# Side-chain changes in an antibody Fv against a *Ruminococcus* DNA methyltransferase

The target is an adenine-specific DNA-methyltransferase from *Ruminococcus*, or possibly one domain of it: MKIFIGGSKTVTALNDEIRKVIDIFCEQNAEILIGDCFGADKLVQRYLHEKGYRNVTVYVSGSKVRNNVGGFSTVFVDVPDGSKGYGFYAEKDKQMVLAADRGLMIWDGKSRGTKNNIIWLKIMKKPCMIYLTTGKELVCADECDI

The starting Fv, numbered sequentially along each chain, is: VH: DVQLQESGPSLVKPSQTLSLTCSVTGDTSRINKLSWIRKFPGNRLEYMGYVKRDGSAYYNPSLKSRISITRDTSKNQYYLDLNSVTTEDTATYYCANFRGDYWGQGTLVTVSA VL: DIVLTQSPATLSVTPGNSVSLSCRASQSVDQRLHWYQQKSHESPRLLIKYAAIRESGIPSRFSGSGSGTDFTLSINSVETEDFGMYFCQQRSKYSVTFGGGTKLEIK

All structures and binding effects here are computational predictions, not experimental measurements.

## The CDR2 loops and light CDR3

The first mutant carries light Y50H, in CDR-L2. The original tyrosine lies against target Met129, Leu138, Cys140 and Glu143 and hydrogen-bonds to that glutamate. The Y50H variant is predicted to lose affinity, and the starting design is kept. Histidine still meets target Met129 and Leu138, and adds contact with Val139 and a hydrogen bond to the Leu138 backbone, but it gives up Cys140 and Glu143. The smaller ring probably cannot span both the hydrophobic strand surface and the glutamate.

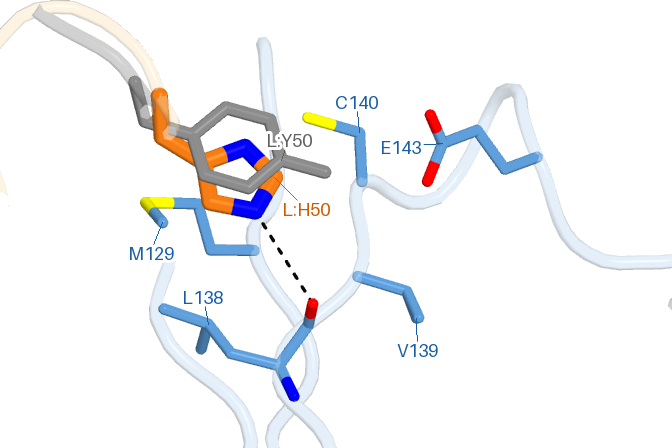
Light Y50H, with the old side chain in gray, the new one in orange, and target Met129, Leu138, Val139, Cys140 and Glu143 in blue. These views use one predicted model apiece and draw its polar contacts as dashes; the text goes by what most predictions agree on, which may be fewer bonds.

Heavy D54S replaces a CDR-H2 aspartate that makes no lasting contact with the target. This variant is modelled to engage the target about as strongly as the starting design, and it is not carried forward. Serine finds no partner either, so the position probably lies too far from the surface for its charge to matter.

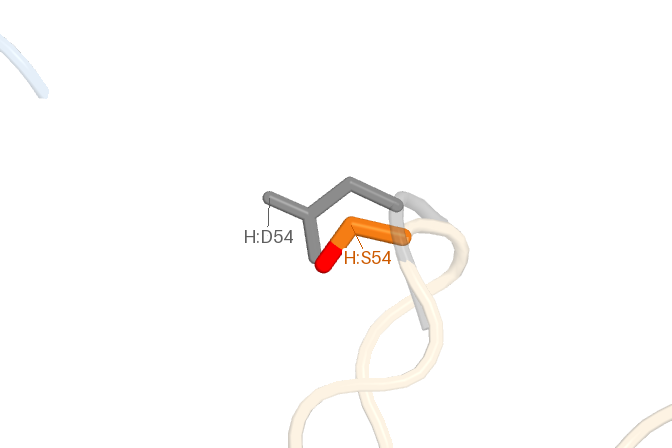
Heavy D54S, with no target residue near enough to be drawn.

In heavy R30T/light A52Y, the CDR-H1 arginine has no regular partner, and the CDR-L2 alanine only grazes Ile24 on a target helix. In the prediction, the pair seems to hurt binding and is dropped. Heavy Thr30 stays clear of the target, while light Tyr52 rests on target Ile24 and hydrogen-bonds to Arg102. Light Asp30 loses its salt bridge to that arginine and sits near the similarly charged target Asp142. This disturbance may outweigh a new salt bridge from heavy Arg99 to target Glu17, although the effects of the two changes cannot be separated.

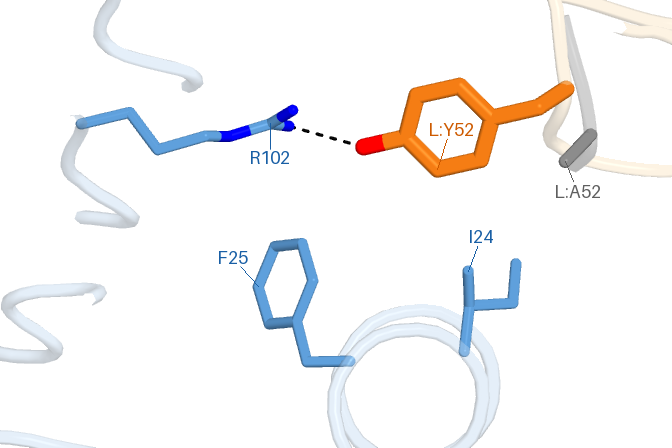
Light A52Y beside target Ile24, Phe25 and Arg102.

Light I53W alters the next CDR-L2 residue, an isoleucine seated against target Val21. The variant is predicted to lose much of its affinity and is set aside. Its placement on the target is uncertain, so no new contacts can be assigned. One plausible explanation is that the indole is too bulky for the space between the target's helix and strands.

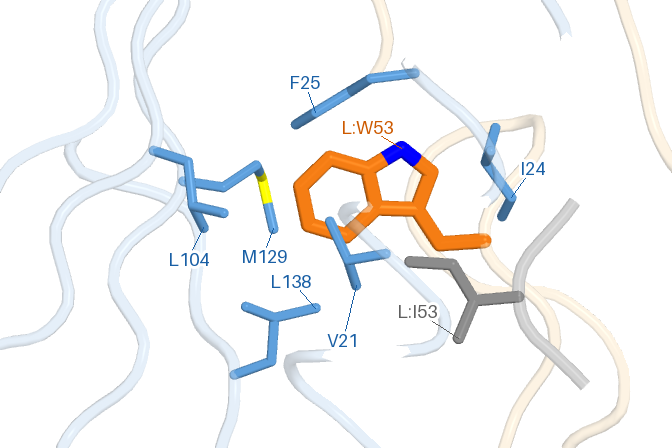
Light I53W with target Val21, Ile24, Phe25, Leu104, Met129 and Leu138.

Light R91Y exchanges the CDR-L3 arginine that forms a salt bridge with target Glu143. This mutant is expected to engage the target far less strongly than the starting design, which remains the best design so far. Tyrosine lies against the glutamate but cannot offset its charge, and the bridge from light Asp30 to target Arg102 also disappears. Simple contact is apparently a poor substitute for a positive charge here.

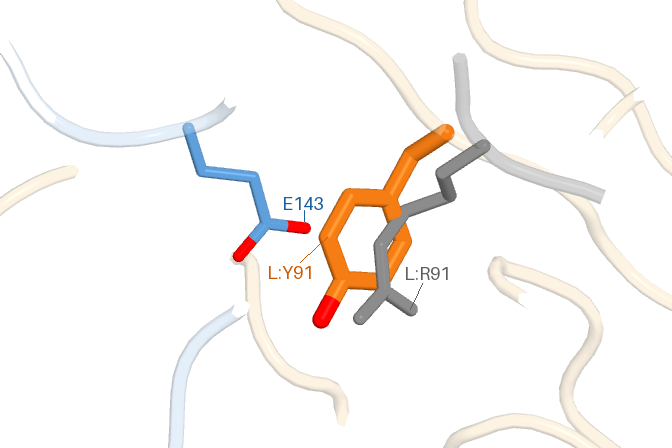
Light R91Y next to target Glu143.

Light Y50F/I53L combines two conservative changes, at the tyrosine that reaches from the target's strands to Glu143 and at the isoleucine on target Val21. As computed, the pair seems to hurt binding severely, and neither change is kept. Light Phe50 covers target Met129, Leu138, Val139 and Cys140 but no longer holds Glu143, while light Leu53 meets target Val21 and Ile24. The bridge between light Asp30 and target Arg102 is lost again. Removal of the hydroxyl is a likely cause, since histidine also lost the glutamate, but the leucine may contribute.

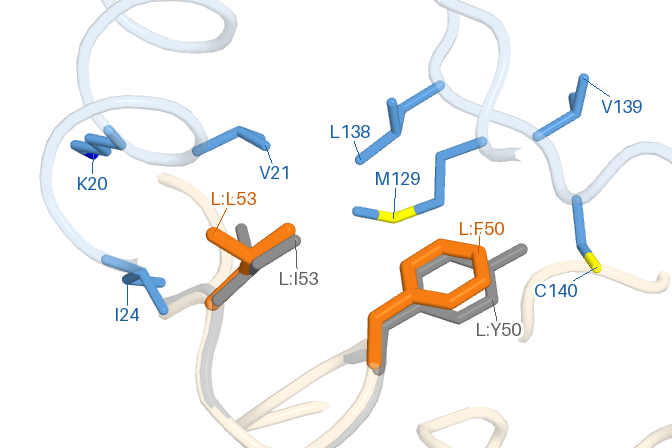
Light Y50F/I53L with target Lys20, Val21, Ile24, Met129, Leu138, Val139 and Cys140.

## The helix face at target Ile24 and the strand at Glu137

Light A52L changes only the alanine that brushes target Ile24. The variant is predicted to gain affinity and becomes the best design so far. Leucine settles against that isoleucine, and light Lys93 acquires a salt bridge to target Asp145. The longer aliphatic chain probably buries helix surface that a methyl group leaves exposed, without disturbing target Arg102 as the tyrosine appeared to do.

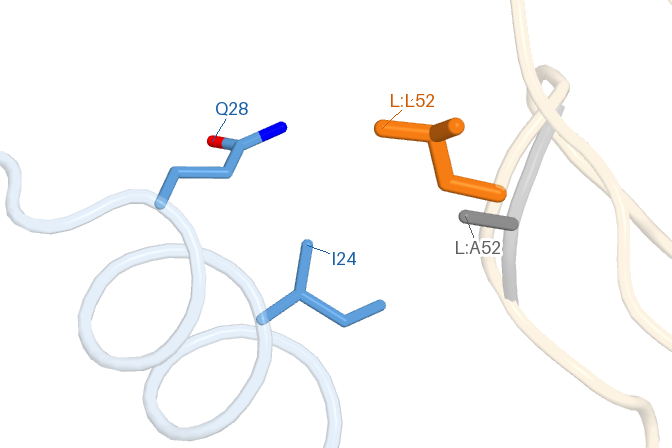
Light A52L beside target Ile24 and Gln28.

On this background, heavy R99K replaces the CDR-H3 arginine lying against target Glu137. The variant is modelled to engage the target less strongly than the best design so far, so arginine stays. Lysine keeps both the positive charge and the contact with the glutamate, and the contacts do not explain the loss.

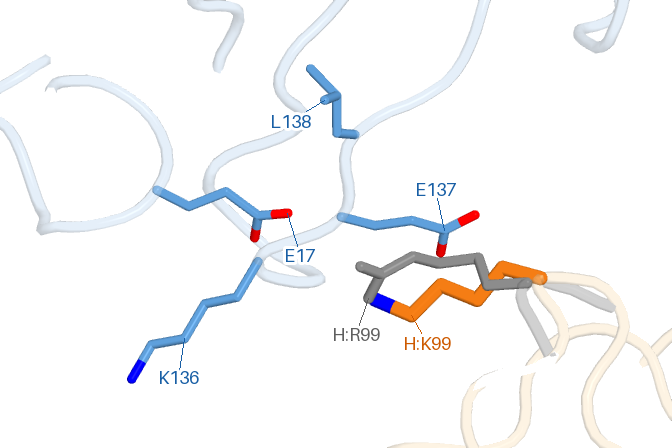
Heavy R99K with target Glu17, Lys136, Glu137 and Leu138.

Heavy R30Y/light I53V alters an arginine that now skims target Gly135 and the isoleucine that rests on target Val21. The prediction suggests that the pair hurts binding, and it is not retained. Heavy Tyr30 has no stable contact, whereas light Val53 lies against target Val21 and Ile24. Since the helix contact survives, the cause is unclear and could lie with either change.

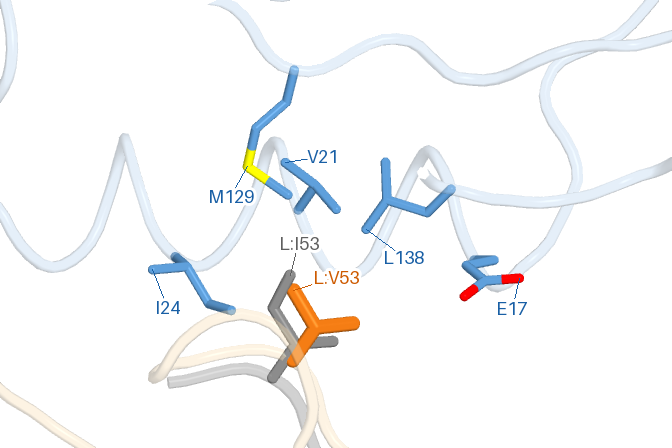
Light I53V with target Glu17, Val21, Ile24, Met129 and Leu138.

Light L52P puts proline in place of the leucine on target Ile24. The variant is predicted to keep roughly the same affinity, and leucine is carried forward. Proline makes the same contact, which suggests that the site needs a modest nonpolar surface more than the particular shape of leucine.

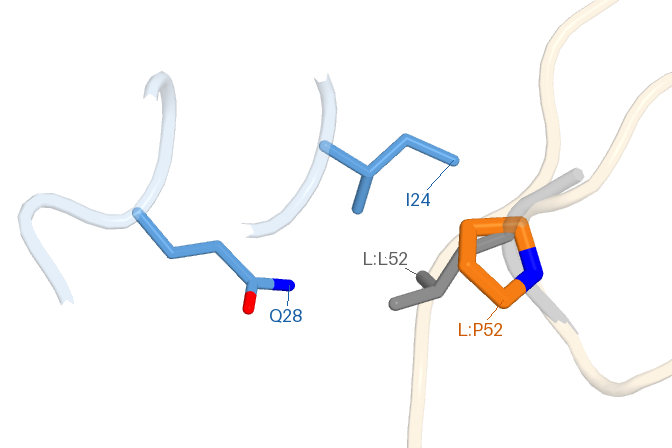
Light L52P beside target Ile24 and Gln28.

## Around target Glu17, Glu137 and Glu143

Light E55D/R91L shortens a CDR-L2 glutamate lying near another negative charge, target Glu17, and replaces the arginine paired with target Glu143. This mutant is expected to engage the target far less strongly than the best design so far and is discarded. No reliable binding arrangement emerges. Loss of the salt bridge would agree with the result for light R91Y, but the aspartate is not tested alone and may share responsibility.

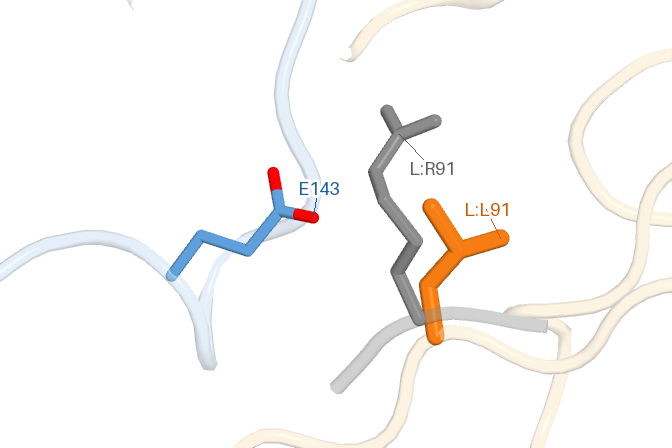
Light R91L next to target Glu143.

Heavy R30T/light K49R changes the arginine at the edge of target Gly135 and a framework lysine that forms a salt bridge with target Glu17. In the model, the pair seems to weaken binding, and both changes are dropped. Light Arg49 preserves the bridge, and heavy Thr30 has no lasting contact. Light Arg32 gains contact with target Glu143, and light Glu55 is no longer close to target Glu17. However, heavy Lys33 loses its hydrogen bond to the target Glu143 backbone, and heavy Lys52 loses its bridge to target Asp145. These losses may reflect an unfavorable shift of the Fv, caused by either change.

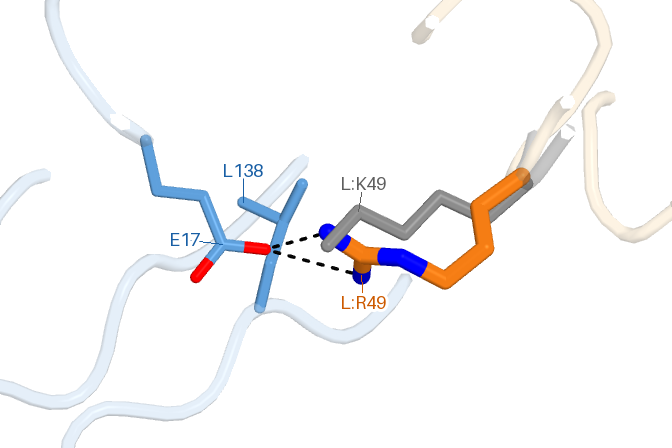
Light K49R with target Glu17 and Leu138.

Heavy S29K/R99L alters a CDR-H1 serine with no regular target partner and the arginine against target Glu137. The variant is predicted to gain affinity, and both changes join light A52L in the best design so far. Heavy Leu99 keeps the contact with target Glu137 and extends it to Val139, while heavy Lys29 makes no steady contact. Added hydrophobic packing on the strand is the more direct explanation. Neither change is isolated, however, and the lysine could act through longer-range attraction to the acidic site.

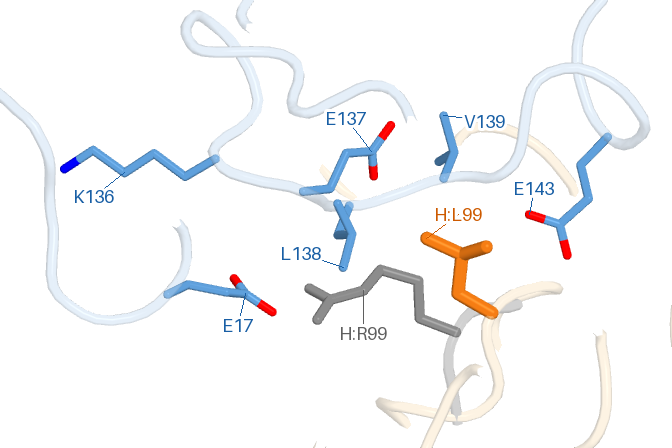
Heavy R99L with target Glu17, Lys136, Glu137, Leu138, Val139 and Glu143.

## Light CDR1, light CDR2 and the heavy-chain rim

Heavy D54S/light I53V replaces the aspartate that stands off the surface and an isoleucine now only loosely touching target Val21, Ile24, Met129 and Leu138. The variant is modelled to engage the target about as strongly as the best design so far, which is kept. Heavy Ser54 remains without a partner, and light Val53 grazes target Glu17, Val21, Ile24 and Leu138. Trading one set of marginal contacts for another probably costs little.

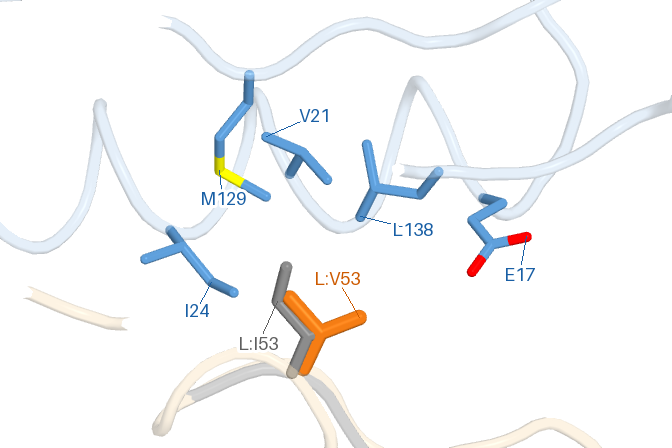
Light I53V among target Glu17, Val21, Ile24, Met129 and Leu138.

Light H34R changes a CDR-L1 histidine that just reaches target Glu143. As computed, the change seems to hurt binding greatly, and histidine stays. The mutant cannot be placed on the target with confidence. Although arginine complements glutamate in charge, it may be too long for this position or crowd light Arg91, which already pairs with the same residue.

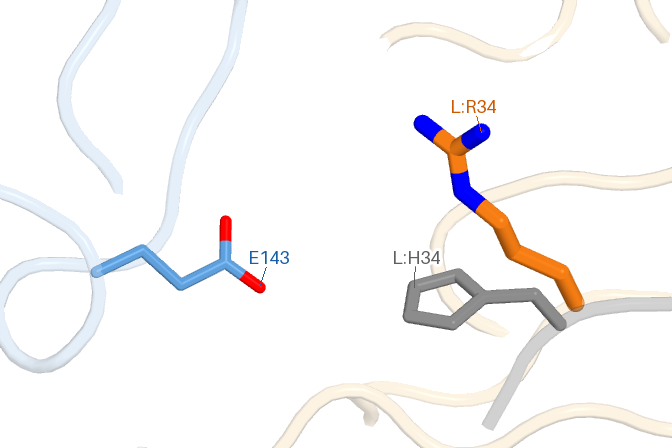
Light H34R next to target Glu143.

Heavy R30Y/light I53V recurs on the current background, where the arginine skims target Gly135 and Lys136 and the isoleucine loosely touches the target's helix and strands. Here the variant is predicted to keep about the same affinity, and it is not adopted. Heavy Tyr30 rests on target Gly135, and light Val53 on target Ile24. The tyrosine contact was absent when this pair lowered predicted affinity earlier, which may explain why the outcome depends on the background.

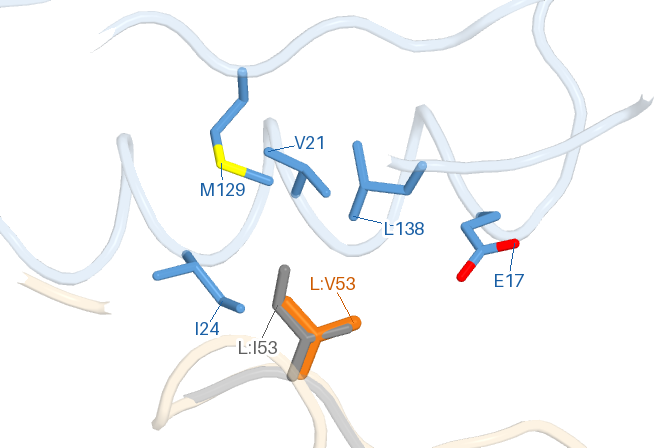
Light I53V shown with target Glu17, Val21, Ile24, Met129 and Leu138.

Light L52W substitutes tryptophan for the leucine on target Ile24. The variant is expected to engage the target far less strongly than the best design so far, and leucine is retained. Tryptophan lies against target Phe25 and Arg102 instead. Light Gln31 and Ile53 gain contacts with target Pro127 and Met129, respectively, but light Asp30 approaches the negative target Asp142. Heavy Lys33 and Phe98 lose target Glu143, and heavy Lys52 loses target Asp145. The large ring probably displaces the Fv and pulls the heavy chain from its partners.

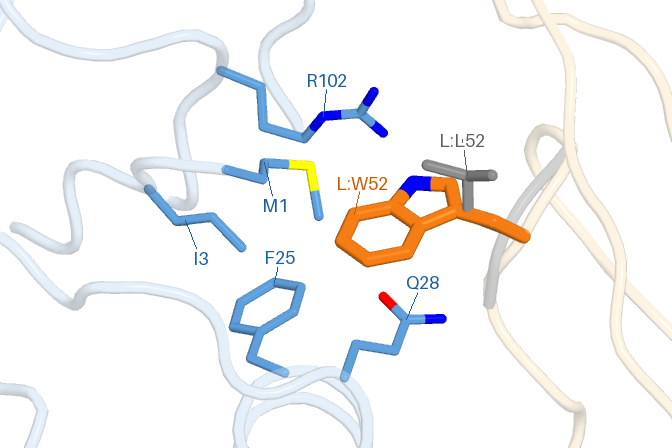
Light L52W, with the old binder laid onto the new pose, beside target Met1, Ile3, Phe25, Gln28 and Arg102.

## The whole interface

The best design overall carries light A52L and heavy S29K/R99L. It has a confidently modelled interface and is predicted to bind far better than the starting Fv.

Its sequence is: VH: DVQLQESGPSLVKPSQTLSLTCSVTGDTKRINKLSWIRKFPGNRLEYMGYVKRDGSAYYNPSLKSRISITRDTSKNQYYLDLNSVTTEDTATYYCANFLGDYWGQGTLVTVSA VL: DIVLTQSPATLSVTPGNSVSLSCRASQSVDQRLHWYQQKSHESPRLLIKYALIRESGIPSRFSGSGSGTDFTLSINSVETEDFGMYFCQQRSKYSVTFGGGTKLEIK

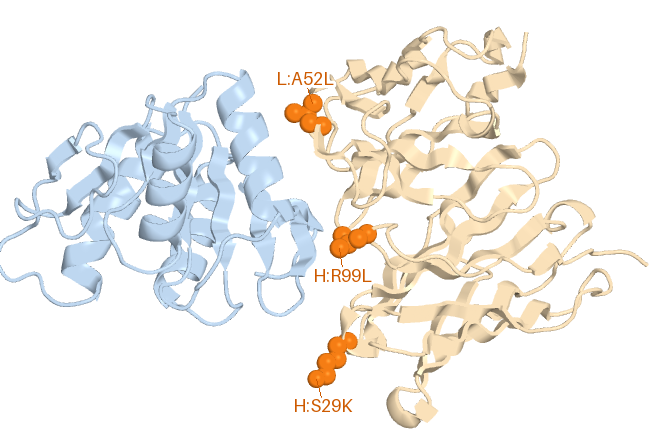
The whole final complex, with the target in pale blue, the binder in pale orange and the side chains that differ from the start as orange spheres.

The predictions favor a binder that covers the target's hydrophobic helix and strand surface while pairing with the charges around it. Tyrosine suits light position 50, where its ring covers target Met129, Leu138 and Val139 and it hydrogen-bonds to Glu143. Light position 52 favors a moderate nonpolar residue, leucine or proline, against target Ile24. Light position 53 suits isoleucine, with valine tolerated on the final background. Leucine at heavy position 99, tested only alongside heavy Lys29, extends the packing over target Glu137 and Val139.

Among the charged contacts, the predictions most clearly favor light Arg91 opposite target Glu143. The final model also pairs light Arg32 with target Asp142, heavy Lys52 and light Lys93 with target Asp145, light Lys49 with target Glu17, and light Asp30 with target Arg102. Heavy position 54 accepts aspartate or serine alike.

The predictions argue against large aromatic residues at light positions 52 and 53, arginine at light position 34, and changes that take light Tyr50 or Arg91 away from target Glu143. They favor added packing that leaves the surrounding salt bridges in place.